User: The target has a helix glutamate that hydrogen-bonds to a run of antibody backbone in the starting model. How do replacements in this Fv fare?
Target, a prenyltransferase alpha-alpha toroid domain-containing protein from a Candidatus Bathyarchaeota archaeon: MLLKETLDYVRACEKPYGGFTVVPNTSTPYMEHVYYGVSTLNLLGGRLKYPNQTTELVLKCQNANSGFARSDVGISTFEDTFYAVSILKTIEERWLFA
Starting Fv: VH: QVQLQESGPGLVKPSETLSLTCTVSGGSISSGGYFWGWIRQPPGKGLEWIGSILPGAEATYNPSLKSRVTISVDTSKNQFSLKMNSMTAADTAVYYCARLNVPFSSGPFSFIPPAFDYWGQGTLVTVSS VL: QSALTQPPSVSGAPGQRVAISCTGSSANLGPRTSVHWYQQLPRTAPKLLIYGNNKRPSGVPDRFSGSQSGTSASLVITGLQPEDEADYFCQSSRGLFSKKVFGTGTKVTVL

This is the structural model for those sequences.
Amino acid sequence: MLLKETLDYVRACEKPYGGFTVVPNTSTPYMEHVYYGVSTLNLLGGRLKYPNQTTELVLKCQNANSGFARSDVGISTFEDTFYAVSILKTIEERWLFA
Amino acid sequence: QVQLQESGPGLVKPSETLSLTCTVSGGSISSGGYFWGWIRQPPGKGLEWIGSILPGAEATYNPSLKSRVTISVDTSKNQFSLKMNSMTAADTAVYYCARLNVPFSSGPFSFIPPAFDYWGQGTLVTVSS
Amino acid sequence: QSALTQPPSVSGAPGQRVAISCTGSSANLGPRTSVHWYQQLPRTAPKLLIYGNNKRPSGVPDRFSGSQSGTSASLVITGLQPEDEADYFCQSSRGLFSKKVFGTGTKVTVL
């Protein structure tokens, strides 16, 4: 199946400390890449390998104004807030029932 | 390190509204990725979850209490609060605030929901005329 | 309204083993939930003892262990000590935003 190899590539970007990187060989996950990794797994019927670590990573990006940043040291943006909320809702709704 | 302290009146008249505040010290209420909850315990009885909140999101509530409970966060004061309407004698309890933490999961493909890892000392609220 | 069912009390002599059951409907305790356990020493706030069914936070002795199977969970204390005399509560949850359900509580008495 053509999409099986795509799923394998996305999983190679998933990190045991949480999140996804832009390519398999880098180490820093940013919110946009986490969002696209989670979203691609969801579309392909895959599951997060490290849902707790990814949840923790996303939640640590929330700032005092309740918005989310691209990293745990960044400034809140509308885009990263949308990504973060979408990730958390997908985890709650999709993978707790599989 | 992180400490939680409940404050508010110890006595409330029947039909009135309880208002409690939890002050968080040793850490930020909105950074670090924590949910914050209220739990109560009638004297000599068990624990009952009232509700929890992620700052910036809608709170979730015990369905049996939802109609009369509001939980909110004030990030500028590093506090979260509980408002409970229409108090009765059955609401007499020790009220705790607590932090919910997403624990580390050691196994792949498994999810562990948040657990209450730090608790306040509790405050007794008596409903009496 | 709903609570997980625990025995009201269990007892044991020092050094012995006690077990505390925690049961619920499949909606409240089952394959899609995890169970946490809390210890409440007399006149103190509860303390997290076991999370994720069987995991111990730092500082909790290994004589405390937990398990979950079906609609039932269990906390086991081996090598019972006088300081273990307390109330123990199970608590189930499904996810980040879902309801949290406590058990009715079990008083452990050390004879």
């Amino acid at each position: 199946m053509l999409l099986k190899e795509t799923l394998d590539y996305v999983r190679a970007c998933e990190k045991p400390y949480g999140g996804f990187t832009v390519v398999p060989n880098t180490s820093t996950p940013y919110m946009e890449h986490v969002y696209y990794g989670v979203s691609t797994l969801n579309l392909l019927g895959g599951r997060l390998k490290y849902p707790n670590q990814t949840t923790e990573l996303v939640l640590k990006c929330q700032n005092a104004n309740s918005g989310f940043a691209r990293s745990d040291v960044g400034i809140s943006t509308f885009e990263d807030t949308f990504y973060a909320v979408s990730i958390l809702k997908t985890i709650e709704e999709r993978w707790l029932f599989a | 390190q992180v400490q939680l302290q409940e404050s508010g009146p110890g006595l409330v008249k029947p039909s009135e509204t309880l208002s409690l505040t939890c002050t968080v010290s040793g850490g930020s209420i909105s950074s670090g990725g924590y949910f914050w909850g209220w739990i109560r315990q009638p004297p000599g009885k068990g624990l009952e979850w009232i509700g929890s909140i992620l700052p910036g999101a809608e709170a979730t509530y015990n369905p049996s209490l939802k109609s009369r409970v509001t939980i909110s966060v004030d990030t500028s004061k590093n506090q979260f609060s509980l408002k409970m309407n229409s108090m009765t004698a059955a609401d007499t309890a020790v009220y705790y605030c607590a932090r919910l933490n997403v624990p580390f999961s050691s196994g792949p493909f498994s999810f562990i929901p948040p657990a209450f890892d730090y608790w306040g000392q509790g405050t007794l609220v008596t409903v009496s005329s | 309204q709903s609570a997980l069912t625990q025995p009201p009390s269990v007892s044991g002599a020092p050094g012995q083993r006690v077990a505390i059951s925690c049961t619920g409907s499949s909606a409240n305790l089952g394959p899609r939930t995890s169970v946490h356990w809390y210890q409440q020493l007399p006149r103190t706030a509860p303390k997290l003892l076991i999370y994720g069914n069987n995991k111990r936070p730092s500082g909790v002795p290994d004589r405390f262990s937990g398990s979950q199977s079906g609609t039932s969970a269990s906390l086991v204390i081996t090598g019972l000590q006088p300081e273990d005399e307390a109330d123990y509560f199970c608590q189930s949850s499904r996810g980040l935003f879902s309801k949290k359900v406590f058990g009715t509580g079990t008083k452990v008495t050390v004879l």

Model: That is Glu92, which engages the backbone of LC Leu96, LC Phe97 and LC Ser98. Numbering is sequential along each chain, and residues without HC (heavy) or LC (light) belong to the target. All structures and outcomes here are computed, and none is confirmed by experiment. Each round is compared with the parent, the best design so far.

User: What does the first round, HC G33I/LC L96N, do?

Model: HC Gly33 grazes Leu59 and Lys60, while LC Leu96 rests against Thr55 and Leu88. The pair scores far below the parent, with no reliable pose. Added bulk at the glycine or a polar amide on a hydrophobic patch could be responsible.

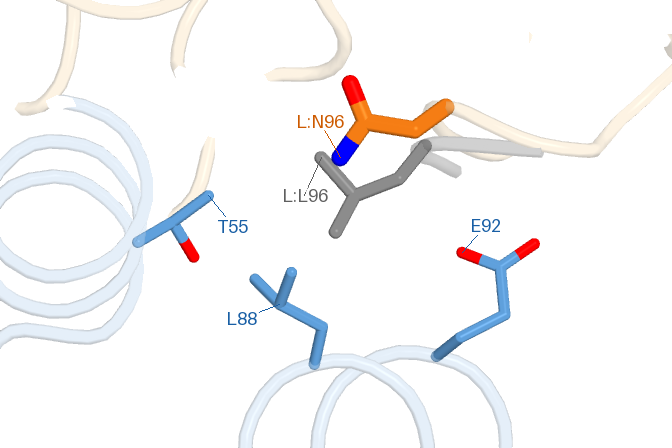
LC L96N is overlaid on the parent's pose near Thr55, Leu88 and Glu92, with the old side chain gray, the new one orange and target residues blue. Here and below, any dashes link polar atoms that lie close in one sampled model; some don't hold up in repeat predictions, and the text doesn't count them.

User: And HC S105F?

Model: HC Ser105, in CDR-H3, lies against Asn52, and its backbone bonds to Gln53. Predicted affinity falls sharply, and the model finds no dependable placement. A phenyl ring is probably too large here.

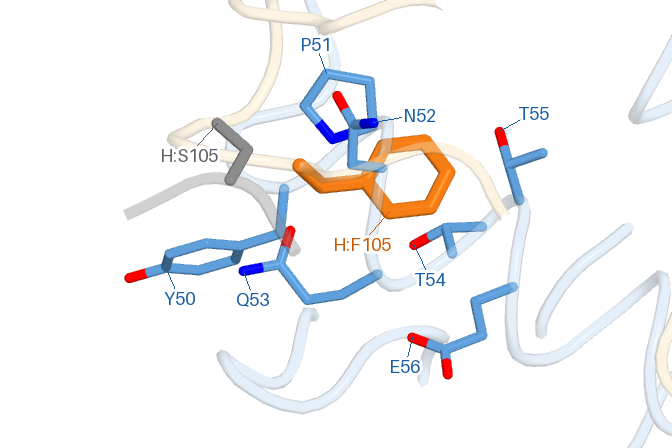
HC S105F is overlaid on the parent's pose beside target residues Tyr50 through Glu56.

User: What about HC G33E/HC F109W?

Model: The glycine again only skims the target. HC Phe109 packs against Arg11, Arg47, Leu48 and Lys49, pairing backbones with Lys49. This variant scores far below the parent and has no trustworthy pose. Both pairs that replace the glycine lose heavily, so it may need to stay small, but neither isolates it.

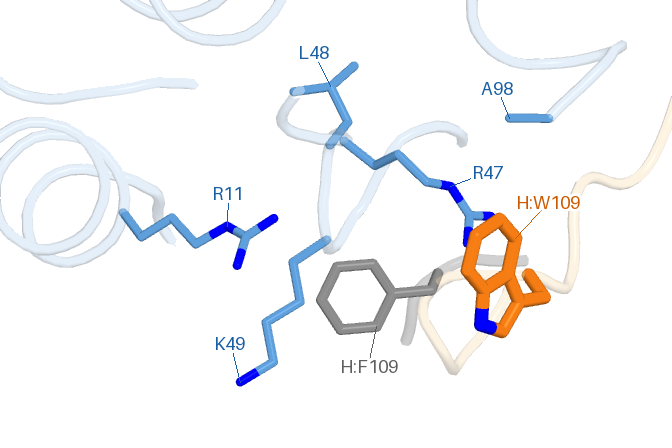
HC F109W is overlaid on the parent's pose near Arg11, Arg47, Leu48 and Lys49.

User: How does HC F104V/HC F111V go?

Model: HC Phe104 contacts Gln53, and HC Phe111 sits among Pro51, Asn52, Ile91 and Leu96. Predicted affinity falls, and the pose becomes uncertain. Valine may be too short to fill the second, largely hydrophobic site, though either replacement could contribute.

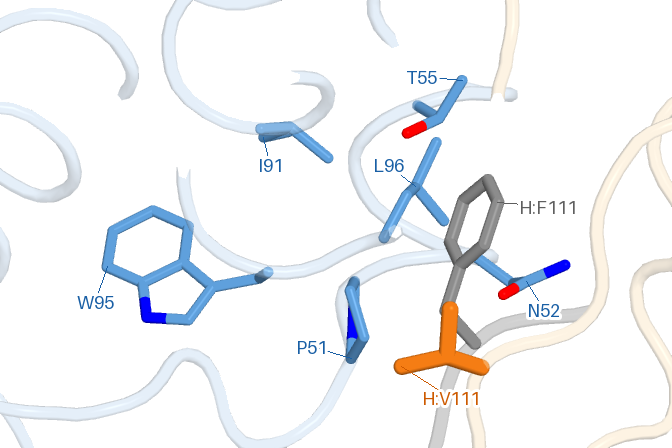
HC F111V is shown with Pro51, Asn52, Ile91, Trp95 and Leu96.

User: Next is HC P103R.

Model: HC Pro103 makes a backbone hydrogen bond to Asn52. The variant scores above the parent and takes its place. Arginine lies along Glu56 and Lys60, HC Val102 shifts from Asn52 and Thr55 to Leu59, and HC Ser106 bonds to Asn52 and Gln53 as HC Ser105 leaves Asn52. The gain may reflect this resettling of the loop as much as arginine itself.

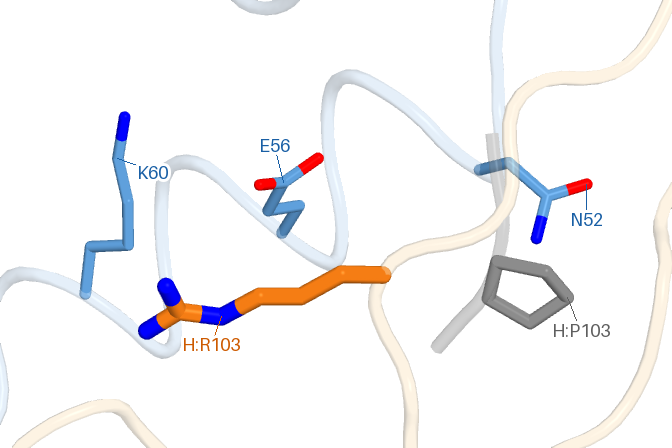
HC P103R is shown with Asn52, Glu56 and Lys60.

User: What happens with HC A57V?

Model: HC Ala57, in CDR-H2, has no consistent target contact. Predicted affinity rises, making this the new parent. Valine reaches Phe68 and Val85, and neighboring HC Glu58 gains a salt bridge to Lys89. The extra methyl groups likely cover a hydrophobic patch that alanine cannot reach.

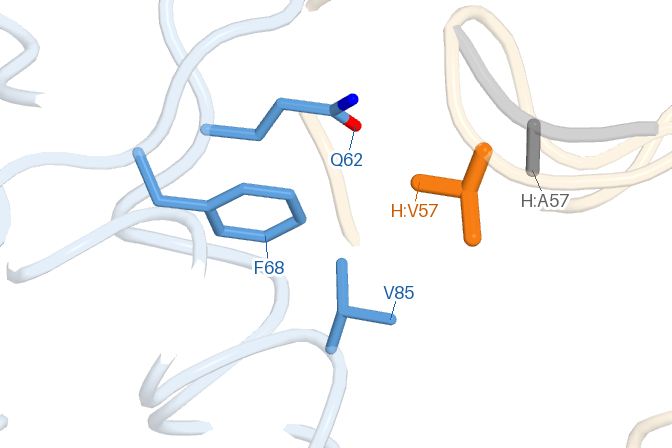
HC A57V is shown with Gln62, Phe68 and Val85.

User: And HC F109R?

Model: In this parent, HC Phe109 lies across Arg47, Leu48 and Lys49. The replacement scores far below it. Arginine keeps the backbone pairing with Lys49 but loses the packing. The ring probably suits the aliphatic parts of these residues, whereas a positive charge faces basic neighbors.

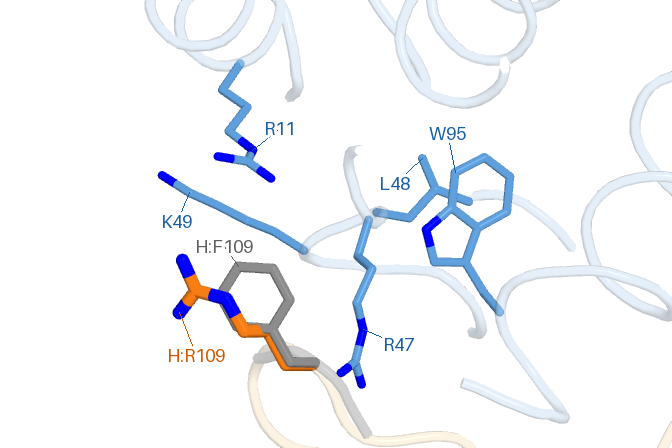
HC F109R is shown with Arg11, Arg47, Leu48 and Lys49.

User: What does LC R32W do?

Model: LC Arg32, in CDR-L1, brushes the target's last residues, Leu96, Phe97 and Ala98. Predicted affinity is essentially unchanged, so the parent stays. Tryptophan only skims Leu96 and Phe97, apparently finding no pocket for its bulk.

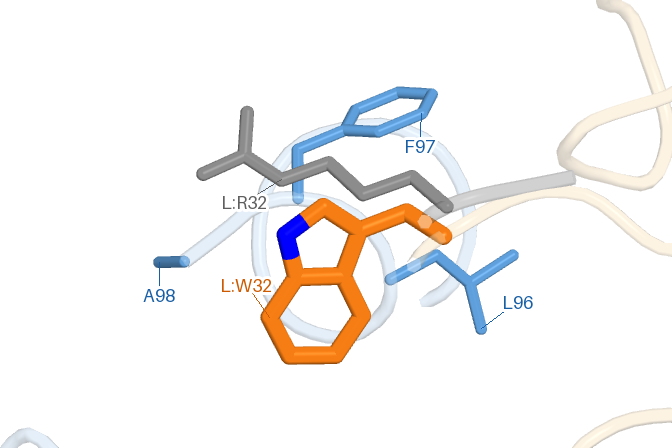
LC R32W is shown with the target's Leu96, Phe97 and Ala98.

User: What about the reversal, HC R103P?

Model: HC Arg103 rests on Glu56 and Lys60. The reversal scores level with the parent, which keeps arginine. Proline restores the backbone bond to Asn52, and HC Val102 regains Thr55. With HC Val57 present, the two arrangements seem comparable, so arginine's earlier advantage may depend on context.

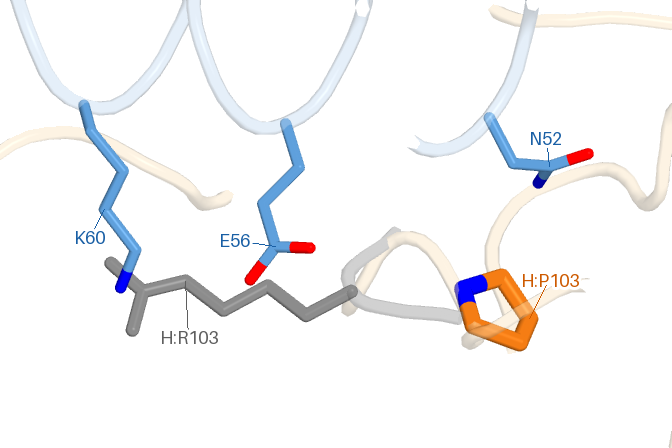
HC R103P is shown with Asn52, Glu56 and Lys60.

User: How does HC P108W fare?

Model: HC Pro108 nestles against Lys49 and Tyr50. Predicted affinity falls. Tryptophan holds only Lys49, and HC Ser106 loses its backbone bond to Gln53. Proline's compact, rigid ring probably helps shape this turn.

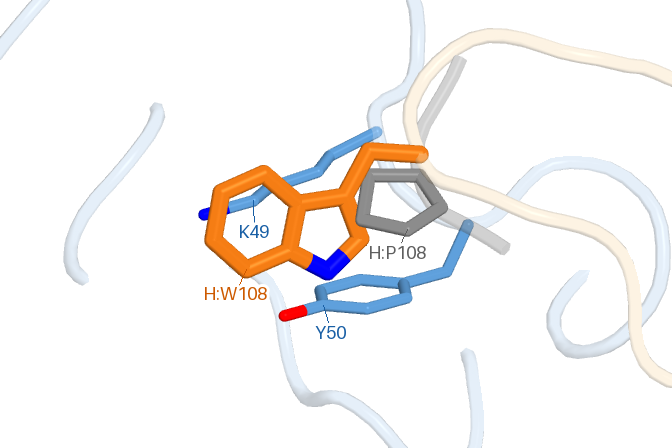
HC P108W is shown with Lys49 and Tyr50.

User: And HC I29S/LC R32N?

Model: HC Ile29, in CDR-H1, makes no lasting target contact, and LC Arg32 grazes the target's tail. The pair scores above the parent and is carried forward. Serine also stays off the target, asparagine just brushes Trp95, Leu96 and Ala98, and HC Arg103 loses Lys60. These contacts do not explain the gain, and neither replacement can be credited alone.

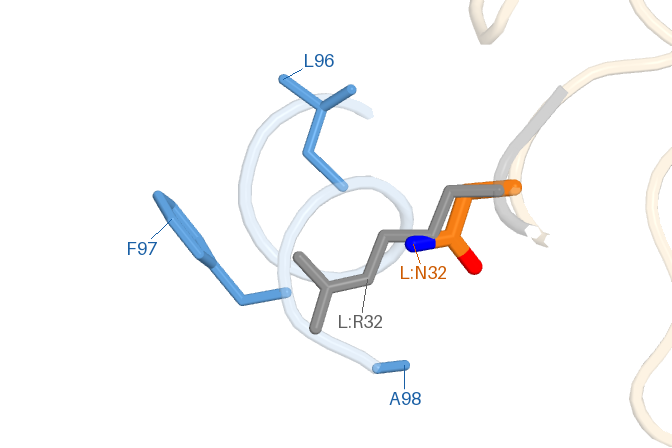
LC R32N is shown with the target's Leu96, Phe97 and Ala98.

User: What comes of HC F104L?

Model: HC Phe104 now only skims Asn52 and Gln53. Predicted affinity holds steady, and the parent is retained. Leucine's backbone bonds to Asn52 and LC Arg94 meets Phe97, but LC Leu96 loses Leu88 and HC Arg103 nears the like-charged Lys60. The ring seems dispensable in this parent.

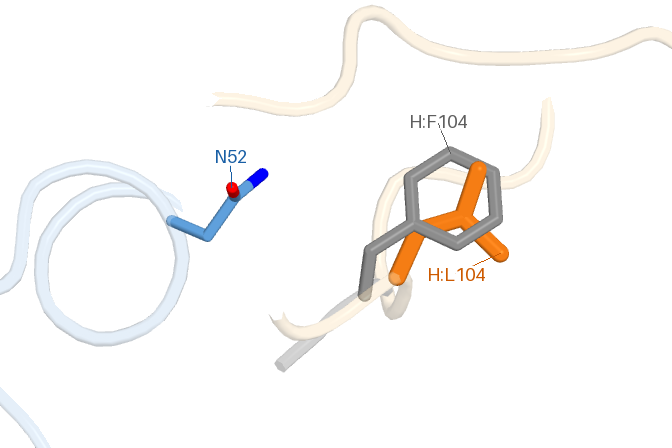
HC F104L is shown with Asn52.

User: What about HC S110D?

Model: HC Ser110 lightly touches Pro51, Asn52 and Trp95. The variant scores about even and is not adopted. Aspartate is equally peripheral, although HC Val102 gains a backbone bond to Asn52. The position is probably exposed enough to tolerate a charge.

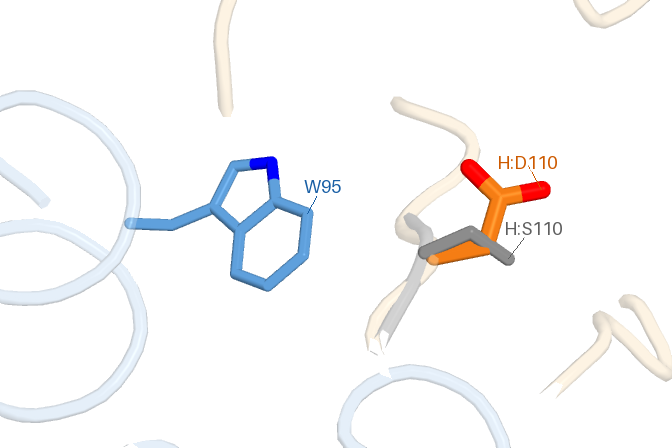
HC S110D is shown with Trp95.

User: Next is HC F109R/HC F111P.

Model: HC Phe109 covers Arg47 through Lys49, with backbone bonds to both, and HC Phe111 contacts Pro51, Asn52 and Trp95. Predicted affinity falls steeply. Both new residues make only glancing contact, and HC Ser106, HC Pro108 and LC Leu96 also lose interactions. Removing both rings likely unseats the loop, but HC F109R is already costly alone, so proline's share is unknown.

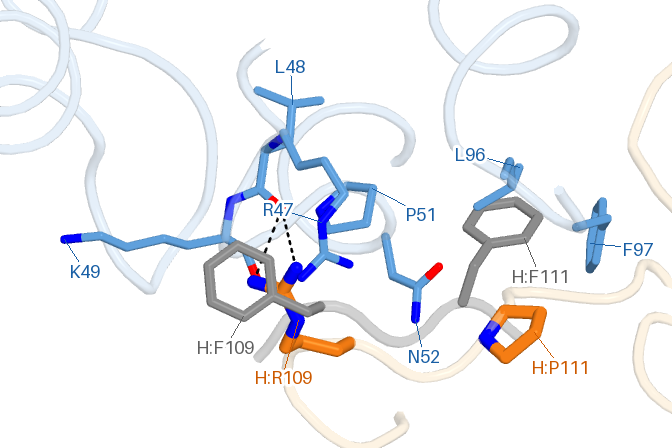
HC F109R/HC F111P is shown with Arg47, Leu48, Lys49, Pro51, Asn52 and Leu96.

User: And HC S105T?

Model: HC Ser105 now just grazes Gln53. Threonine scores much the same, leaving the parent in place. It too grazes Gln53, while LC Asn32 and LC Arg94 pick up the target's Phe97 and LC Phe97 loses Lys89. An extra methyl apparently fits where the earlier phenyl ring does not.

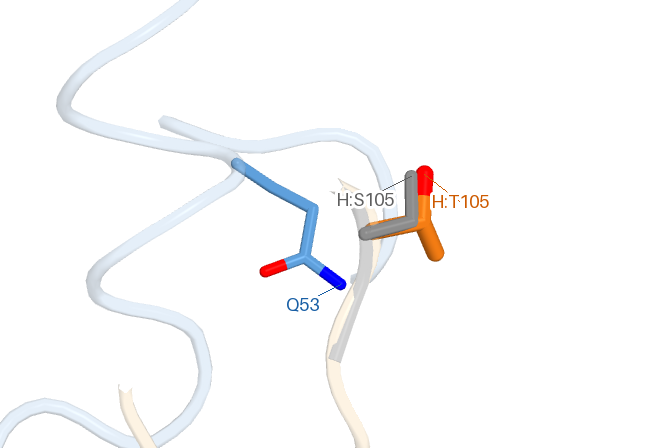
HC S105T is shown with Gln53.

User: What does LC F97Y do?

Model: LC Phe97, in CDR-L3, presses against Leu88, Lys89 and Glu92, its backbone bonding to Glu92. Tyrosine scores far below the parent, with no credible pose. The added hydroxyl may be crowded or buried without a partner.

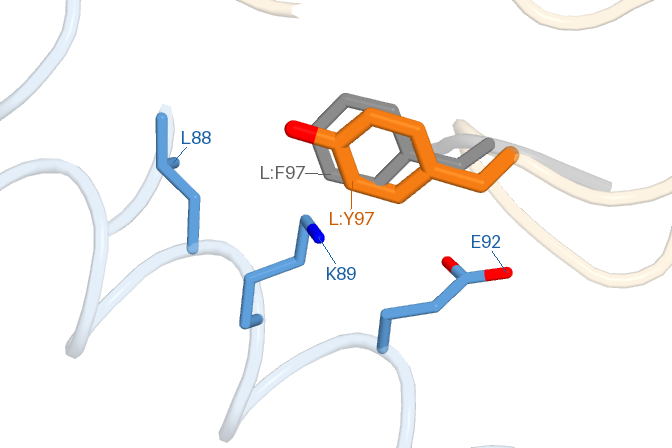
LC F97Y is overlaid on the parent's pose near Leu88, Lys89 and Glu92.

User: Which design is best overall, and what does this target want?

Model: The best carries HC I29S/HC A57V/HC P103R/LC R32N. It scores far above the start, with a moderately confident predicted interface.
Final Fv: VH: QVQLQESGPGLVKPSETLSLTCTVSGGSSSSGGYFWGWIRQPPGKGLEWIGSILPGVEATYNPSLKSRVTISVDTSKNQFSLKMNSMTAADTAVYYCARLNVRFSSGPFSFIPPAFDYWGQGTLVTVSS VL: QSALTQPPSVSGAPGQRVAISCTGSSANLGPNTSVHWYQQLPRTAPKLLIYGNNKRPSGVPDRFSGSQSGTSASLVITGLQPEDEADYFCQSSRGLFSKKVFGTGTKVTVL

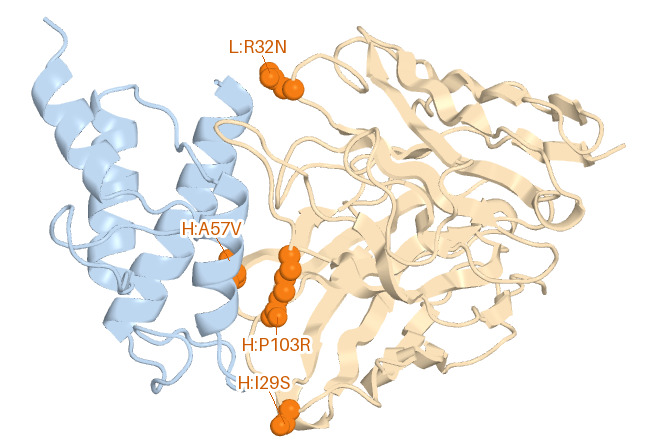
The final complex shows the target in pale blue, the binder in pale orange and side chains that differ from the start as orange spheres.

The predictions favor phenylalanine at HC 109 across Arg47 to Lys49, proline at HC 108 beside Tyr50, and phenylalanine at LC 97 against Leu88, Lys89 and Glu92. They also favor a small branched hydrophobe at HC 57 on Phe68 and Val85, next to HC Glu58's salt bridge with Lys89. Hydrogen bonds from CDR-H3 to Lys49 and Asn52, and from CDR-L3 to Glu92, run through the best model.

HC Gly33, HC Phe111 and LC Leu96 look worth keeping, though they are only replaced in pairs. HC 103, HC 104, HC 110 and LC 32 accept the alternatives tried, and HC 105 suits a small polar side chain. The predictions argue against large rings at HC 105 or HC 108, arginine at HC 109, and tyrosine at LC 97.